# Designing a nanobody against the GOLD domain of SEC14-like protein 2

The target is the GOLD domain of human SEC14-like protein 2.

Target sequence: KQQYEHSVQISRGSSHQVEYEILFPGCVLRWQFMSDGADVGFGIFLKTKMGERQRAGEMTEVLPNQRYNSHLVPEDGTLTCSDPGIYVLRFDNTYSFIHAKKVNFTVEV

Starting nanobody, numbered sequentially rather than by an antibody scheme: QLQLVESGGGLVQAGGSMRLSCAASRNIGDYVMGWHRQAPGKQRELVAKIDDGGADYADSVKGRFTISRDNTKNTVYLQMNSLKVEDTAVYYCAAESYTSFYDYWGQGTQVTVSS

The two are predicted to dock like this:
């Protein structure tokens, strides 16, 4: 049984973003996540501005946003970061009118 | 299983009006119906949704857009007034069941607002 460091509930029509600073080219971002009962969207972005939260359309897409059946099989992946910067893991539930999503996840730098 | 077909899109001048229709292949009374839009290079965003409890709108369209439905025709409408160039996008009709996690999407209709 896998333990996850973080848990988040994402309201209908919303998303959840988590930021990780990558200091050196070639650093590896590793993620694992599982959702409860339903699929969830997920993508990875690189911020283009310092400071406050950016929306997904304002950032550079590093891993395309896609829907994952992470309620059926946990998702596990890695990304070798070509550029230093602030990488943003985005869990997306903006497509749902009705259903909240619960996501458990772990990220290692 | 549920098929959705959008119509009514096209070219319109800024300040103008347009009505989109979404015909469903069967009864829509058990669904939340709504519209999303996606401009080139941007992520898809909610525009409006409607169920038995009423309608909700994105802040960017409140006061200008009205969603409605006709259950006898299994059709949802999006009346778009005071159109802006920023409203240019492909508009997608979507439906989601109250009792399951299934969602359904149309193929989209292009709306282009010229200055």
């Amino acid at each position: 049984k896998q333990q996850y460091e973080h848990s988040v509930q994402i309201s209908r029509g919303s998303s959840h973003q988590v930021e990780y600073e990558i200091l050196f080219p070639g650093c590896v971002l590793r993620w694992q996540f599982m959702s409860d009962g339903a699929d969830v969207g997920f993508g990875i972005f690189l911020k283009t501005k310092m400071g406050e939260r950016q929306r997904a359309g304002e950032m550079t897409e590093v891993l395309p946003n896609q829907r994952y059946n992470s309620h059926l099989v946990p998702e596990d992946g890695t990304l070798t970061c070509s550029d230093p910067g602030i990488y943003v893991l985005r869990f997306d539930n903006t497509y749902s009118f009705i259903h909240a999503k619960k996501v458990n996840f772990t990220v290692e730098v | 299983q549920l098929q959705l077909v959008e119509s009514g899109g096209g070219l319109v001048q800024a300040g103008g009006s347009m009505r989109l229709s979404c015909a469903a292949s069967r009864n829509i009374g058990d669904y939340v119906m709504g519209w999303h839009r996606q401009a080139p290079g941007k992520q898809r965003e909610l525009v409006a949704k409607i169920d038995d409890g009423g309608a909700d709108y994105a802040d960017s369209v409140k006061g200008r857009f009205t969603i409605s439905r006709d259950n006898t025709k299994n059709t949802v409408y999006l009346q778009m007034n005071s159109l802006k160039v920023e409203d240019t996008a492909v508009y997608y009709c979507a439906a989601e069941s109250y009792t399951s996690f299934y969602d359904y999407w149309g193929q989209g209709t292009q709306v282009t607002v010229s200055s």

Every structure and every effect on binding described here is a computational prediction, not a measurement.

## 1. Asp103Thr

The Asp103Thr variant is predicted to lose binding strength against the starting design. Asp103, in the binder's CDR3 loop, forms a salt bridge with target Arg67. Threonine has no charge to offer the arginine, and the variant cannot be placed on the target with confidence. Loss of the charge pair is the likely cause, and Asp103 stays.

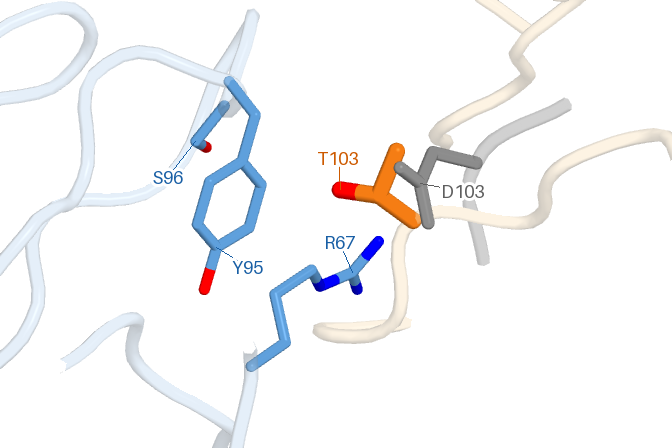
Asp103Thr near target Arg67, Tyr95 and Ser96, with the old side chain in gray, the new one in orange and the target's residues in blue. Here and below, any dashes link polar atoms that lie close in one sampled model; some don't hold up in repeat predictions, and the text doesn't count them.

## 2. Ser97Tyr, Phe101Pro and Tyr102Val

The variant combining Ser97Tyr, Phe101Pro and Tyr102Val, all in CDR3, is modelled as a far better binder than the starting design. The contacts at these positions hardly differ. Binder residue 97 still grazes target Ile98 and His99, Pro101 rests against target Ala38 and His99 as the phenylalanine did, and residue 102 makes no lasting contact in either form.

The new contact lies elsewhere: binder Glu96 gains a hydrogen bond to the backbone of target Ile98. Proline restricts the backbone, so the loop may be held in a more suitable shape, but no single change can take the credit. All three are carried forward in the best design so far.

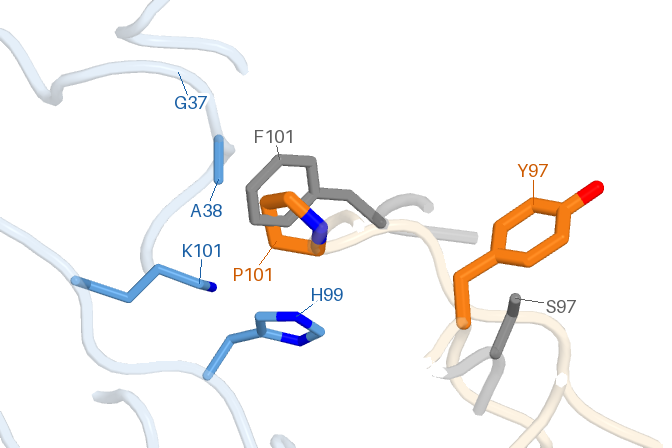
Phe101Pro and Ser97Tyr, shown with target Gly37, Ala38, His99 and Lys101.

## 3. Glu96Gln, Tyr98Gln and Pro101Ile

After Glu96Gln, Tyr98Gln and Pro101Ile, predicted affinity falls far below that of the best design so far. Before the changes, binder Glu96 hydrogen-bonds to target Ser96 and to the backbone of target Phe97 and Ile98. Binder Tyr98 brushes target Ile98 and His99, while Pro101 lies against target Ala38 and His99. Afterwards, no reliable binding arrangement emerges.

Glutamine removes the charge at position 96 and replaces an accepting oxygen with a donor group, and isoleucine releases the constraint at 101. Either could matter, as could the lost ring at 98. None of the changes is kept.

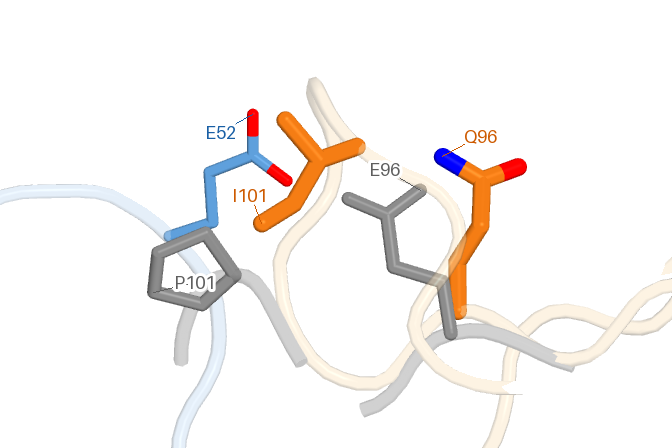
Glu96Gln and Pro101Ile with target Glu52, the old binder laid onto the new pose.

## 4. Tyr98Thr

Tyr98Thr seems to matter little for predicted binding relative to the best design so far. Like tyrosine, threonine at this CDR3 position only skims target Ile98 and His99. Binder His36 loses its contact with target Tyr95, at no evident cost. The aromatic ring at binder position 98 therefore looks dispensable, but replacing it brings no gain, and Tyr98 is retained.

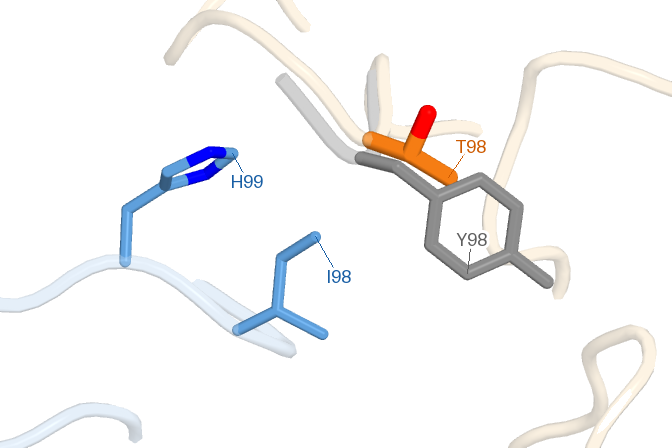
Tyr98Thr beside target Ile98 and His99.

## 5. Ser100Arg

The change modelled here is Ser100Arg, and it appears to leave binding about level with the best design so far. Ser100, in CDR3, has only slight contact with target His99, whereas Arg100 makes a backbone hydrogen bond to it. Meanwhile, binder Lys49 loses its hydrogen bond to the backbone of target Phe97. The gain and the loss may offset each other, and the arginine is not adopted.

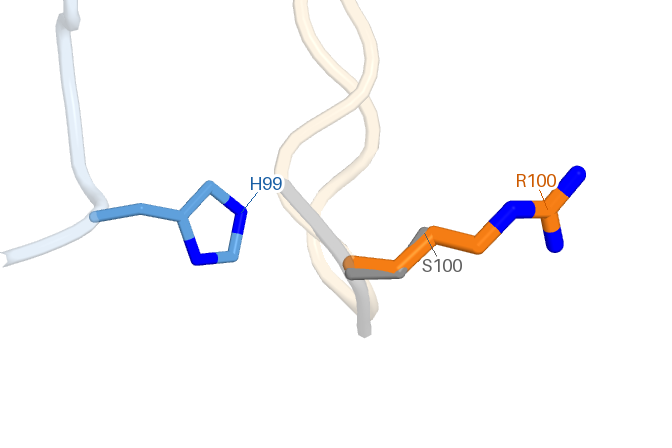
Ser100Arg beside target His99.

## 6. Val32Phe, Lys49Asp and Glu96Leu

With Val32Phe, Lys49Asp and Glu96Leu, predicted binding suffers greatly compared with the best design so far. All three original residues meet the same target loop. Val32, in CDR1, sits against target Phe97 and Ile98. Lys49, in CDR2, lies along target Phe97 and hydrogen-bonds to its backbone, and Glu96 supplies its own network of hydrogen bonds.

Binder Lys49 is also close to the like charge of target Arg12, so an aspartate might look attractive. Yet the variant has no dependable placement on the target. Plausibly, aspartate is too short to replace lysine's contacts, phenylalanine crowds the site, or leucine's inability to form side-chain hydrogen bonds is decisive. These effects cannot be separated, and the set is discarded.

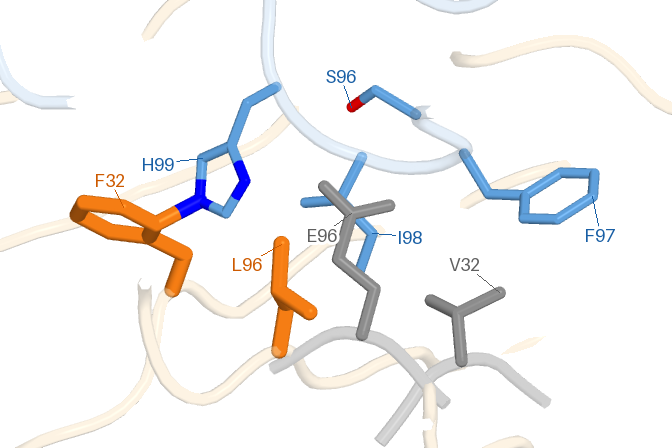
Glu96Leu and Val32Phe, shown with target Ser96, Phe97, Ile98 and His99.

## 7. Tyr97Val

The computed interaction of the Tyr97Val variant loses a little strength against the best design so far. Binder Tyr97 has only glancing contact with target Ile98 and His99, while Val97 makes a backbone hydrogen bond to His99. Binder Gln43 also gains a hydrogen bond to target Asn65.

In exchange, binder Lys49 and Glu96 lose their hydrogen bonds to the backbone of target Phe97 and Ile98, respectively, and Glu96 shifts its packing from target His99 to Phe97. This suggests that tyrosine helps indirectly, by positioning other binder residues. Tyr97 stays.

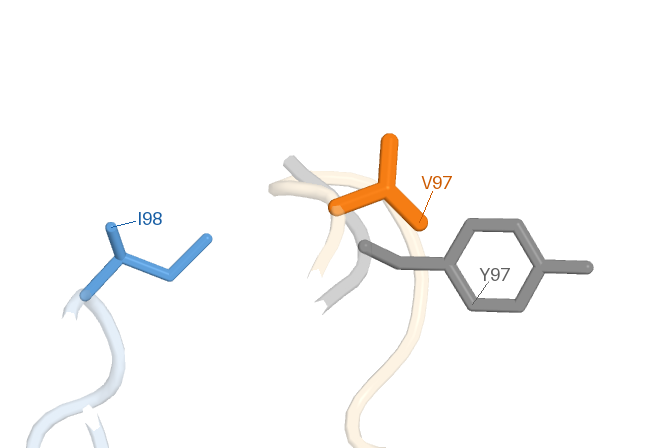
Tyr97Val beside target Ile98.

## 8. Ser100Asp

The Ser100Asp variant is predicted to be about as good a binder as the best design so far. Aspartate, like serine, only just reaches target His99. Binder Lys49 loses its hydrogen bond to the backbone of target Phe97 but is also no longer close to target Arg12, which may compensate. Since arginine is similarly neutral, charge at position 100 seems unimportant. The change is not kept.

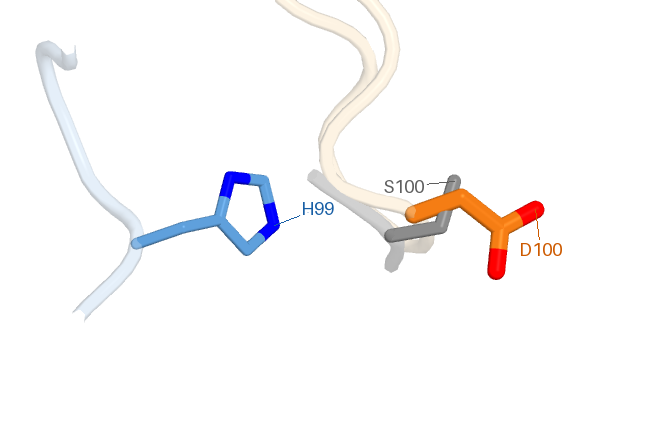
Ser100Asp beside target His99.

## 9. Pro101Gln

After Pro101Gln, computed affinity is greatly reduced from that of the best design so far. Binder Pro101 nestles against target Ala38 and His99, and with glutamine there the complex has no trustworthy arrangement. Both phenylalanine and proline can make this contact, so the patch probably suits a nonpolar ring better than a flexible, polar side chain. Lost loop rigidity may add to the cost. Pro101 remains.

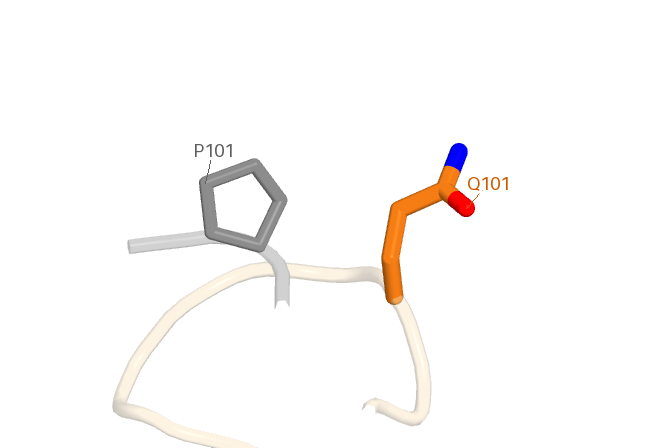
Pro101Gln, with the old binder laid onto the new pose and no target residue close enough to be drawn.

## 10. Tyr97Ser, Thr99Ser and Asp103Ile

Together, Tyr97Ser, Thr99Ser and Asp103Ile seem to hurt predicted binding relative to the best design so far. Binder Ser97 gains a backbone hydrogen bond to target His99, while residue 99 of the binder loses its faint contact with that histidine. Ile103 leans on target Tyr95 and Ser96 in place of the salt bridge to Arg67.

The surroundings adjust too. Binder Glu96 gains contact with target Phe97 and a hydrogen bond to the His99 backbone, and binder Trp105 meets target Arg67. Binder His36 and Gln43 lose their respective contacts with target Tyr95 and Ala56. Read alongside Asp103Thr, this suggests that new packing does not repay the lost charge pair, although the serines may share the blame. All three changes are dropped.

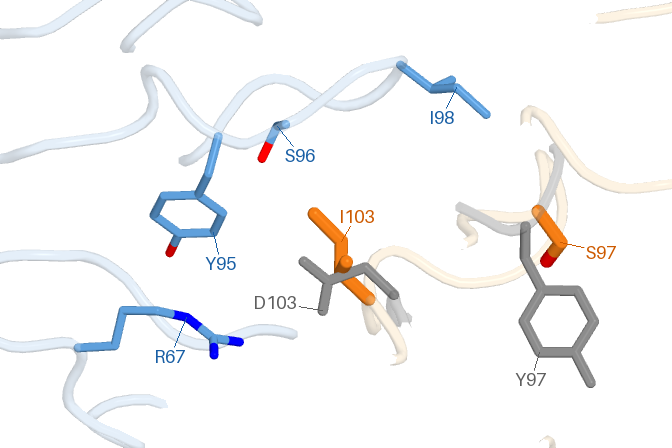
Asp103Ile and Tyr97Ser, shown with target Arg67, Tyr95, Ser96 and Ile98.

## 11. Glu96Ala

Here Glu96Ala is modelled alone, and it appears to impair binding severely compared with the best design so far. Alanine cannot reproduce the glutamate's hydrogen bonds to target Ser96 and the backbone of Phe97 and Ile98, and the binder's position on the target becomes uncertain.

A carboxylate is well suited to gathering hydroxyl and backbone amide donors from a loop. Its loss could also be enough to explain variants 3 and 6, which therefore say little about their other changes. Glu96 is retained.

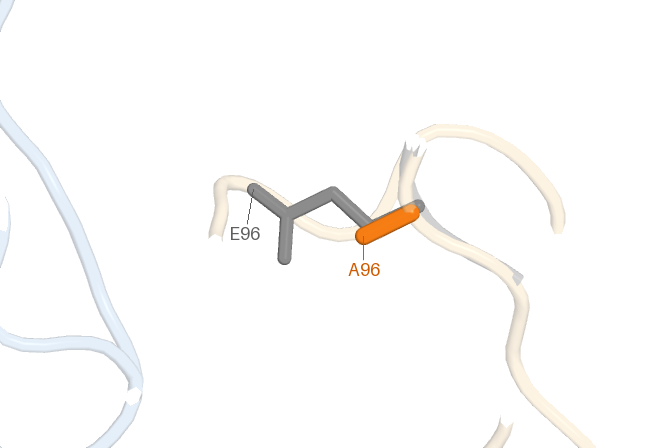
Glu96Ala, with the old binder laid onto the new pose and no target residue near enough to show.

## 12. Ser100Thr

With Ser100Thr, predicted binding improves slightly over the best design so far. Serine's light touch on target His99 becomes a backbone hydrogen bond. Arginine makes this bond too, but with threonine, binder Lys49 keeps its bond to target Phe97. The small, beta-branched side chain may steady the local backbone without disturbing other contacts. Thr100 is carried forward.

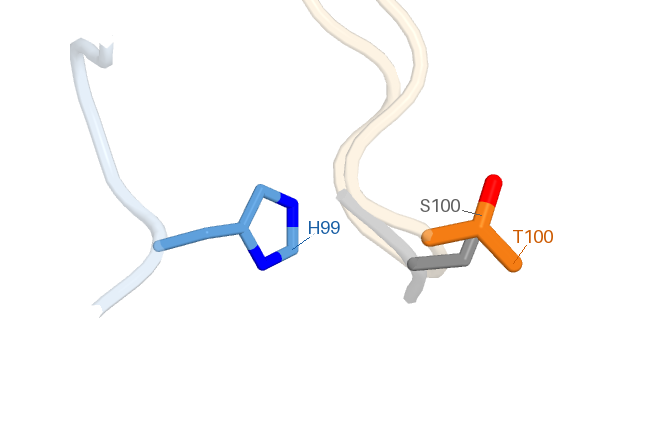
Ser100Thr beside target His99.

## 13. Tyr31Phe

The modelled interaction of the Tyr31Phe variant gains strength over the best design so far. The change removes a hydroxyl group from an aromatic ring in CDR1. Neither residue has a persistent contact with the target, so the contacts do not explain the gain. Phe31 is carried forward.

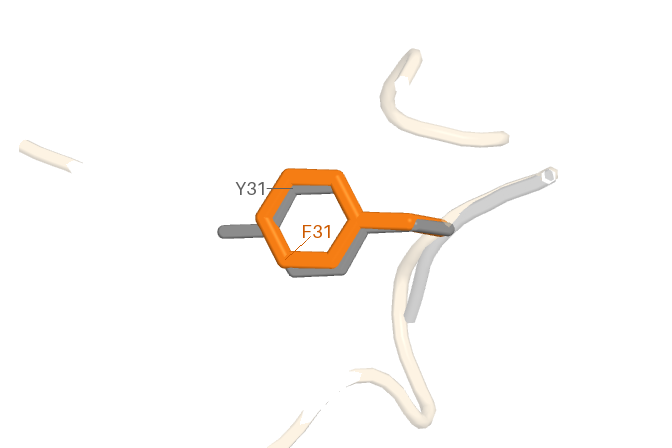
Tyr31Phe, with no target residue close enough to be drawn.

## 14. Val32Lys, Gly34Phe and Thr100Tyr

The variant with Val32Lys, Gly34Phe and Thr100Tyr is predicted to be a far worse binder than the best design so far. In CDR1, Val32 presses against target Phe97 and Ile98, and Gly34 just meets Phe97. In CDR3, Thr100 makes its backbone hydrogen bond to target His99.

No convincing complex emerges after the changes. Lysine would bring a charge to a hydrophobic contact, and phenylalanine could fill the room that target Phe97 needs, though neither effect is separated from that of the tyrosine. The changes are not adopted.

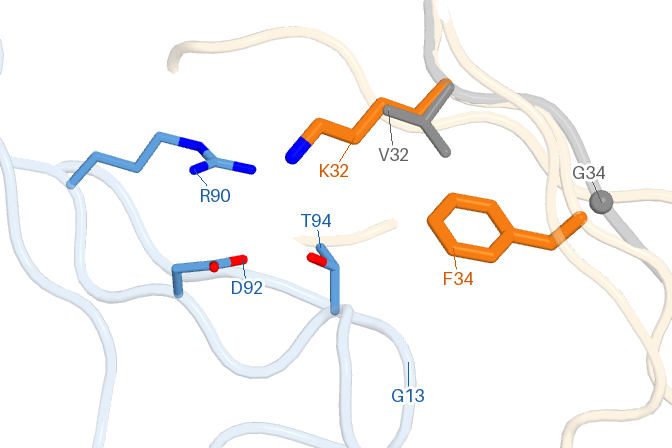
Val32Lys and Gly34Phe with target Gly13, Arg90, Asp92 and Thr94, the old binder laid onto the new pose.

## The resulting design and what the target favors

The best design overall is variant 13, which carries Tyr31Phe, Ser97Tyr, Ser100Thr, Phe101Pro and Tyr102Val. It is predicted to bind far better than the starting nanobody, and its interface is modelled with moderate confidence.

Final sequence: QLQLVESGGGLVQAGGSMRLSCAASRNIGDFVMGWHRQAPGKQRELVAKIDDGGADYADSVKGRFTISRDNTKNTVYLQMNSLKVEDTAVYYCAAEYYTTPVDYWGQGTQVTVSS

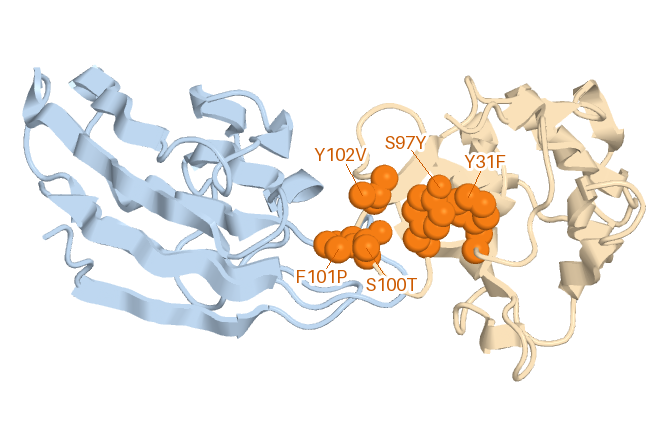
The whole final complex, with the target in pale blue, the binder in pale orange and the side chains that differ from the start as orange spheres.

The predictions favor a binder that grips the target loop from Tyr95 to His99. Binder Val32, His36, Leu46, Lys49 and Ala94 surround target Phe97, while binder His36 and Trp105 cover target Tyr95. In CDR3, single changes give the clearest support for glutamate at 96 to hydrogen-bond to that loop, proline at 101 against target Ala38 and His99, and aspartate at 103 to pair with target Arg67.

Around this core, the predictions slightly prefer tyrosine to valine at binder position 97 and threonine to serine at 100. They also favor phenylalanine at 31, for reasons the contacts do not reveal. Position 98 tolerates threonine, and position 100 tolerates either charge.

The predictions argue against removing the acidic side chains at binder positions 96 and 103, or putting a flexible polar residue at 101. Added bulk or charge at 32 and 34 and charge reversal at 49 also look risky, although that evidence comes only from combined changes.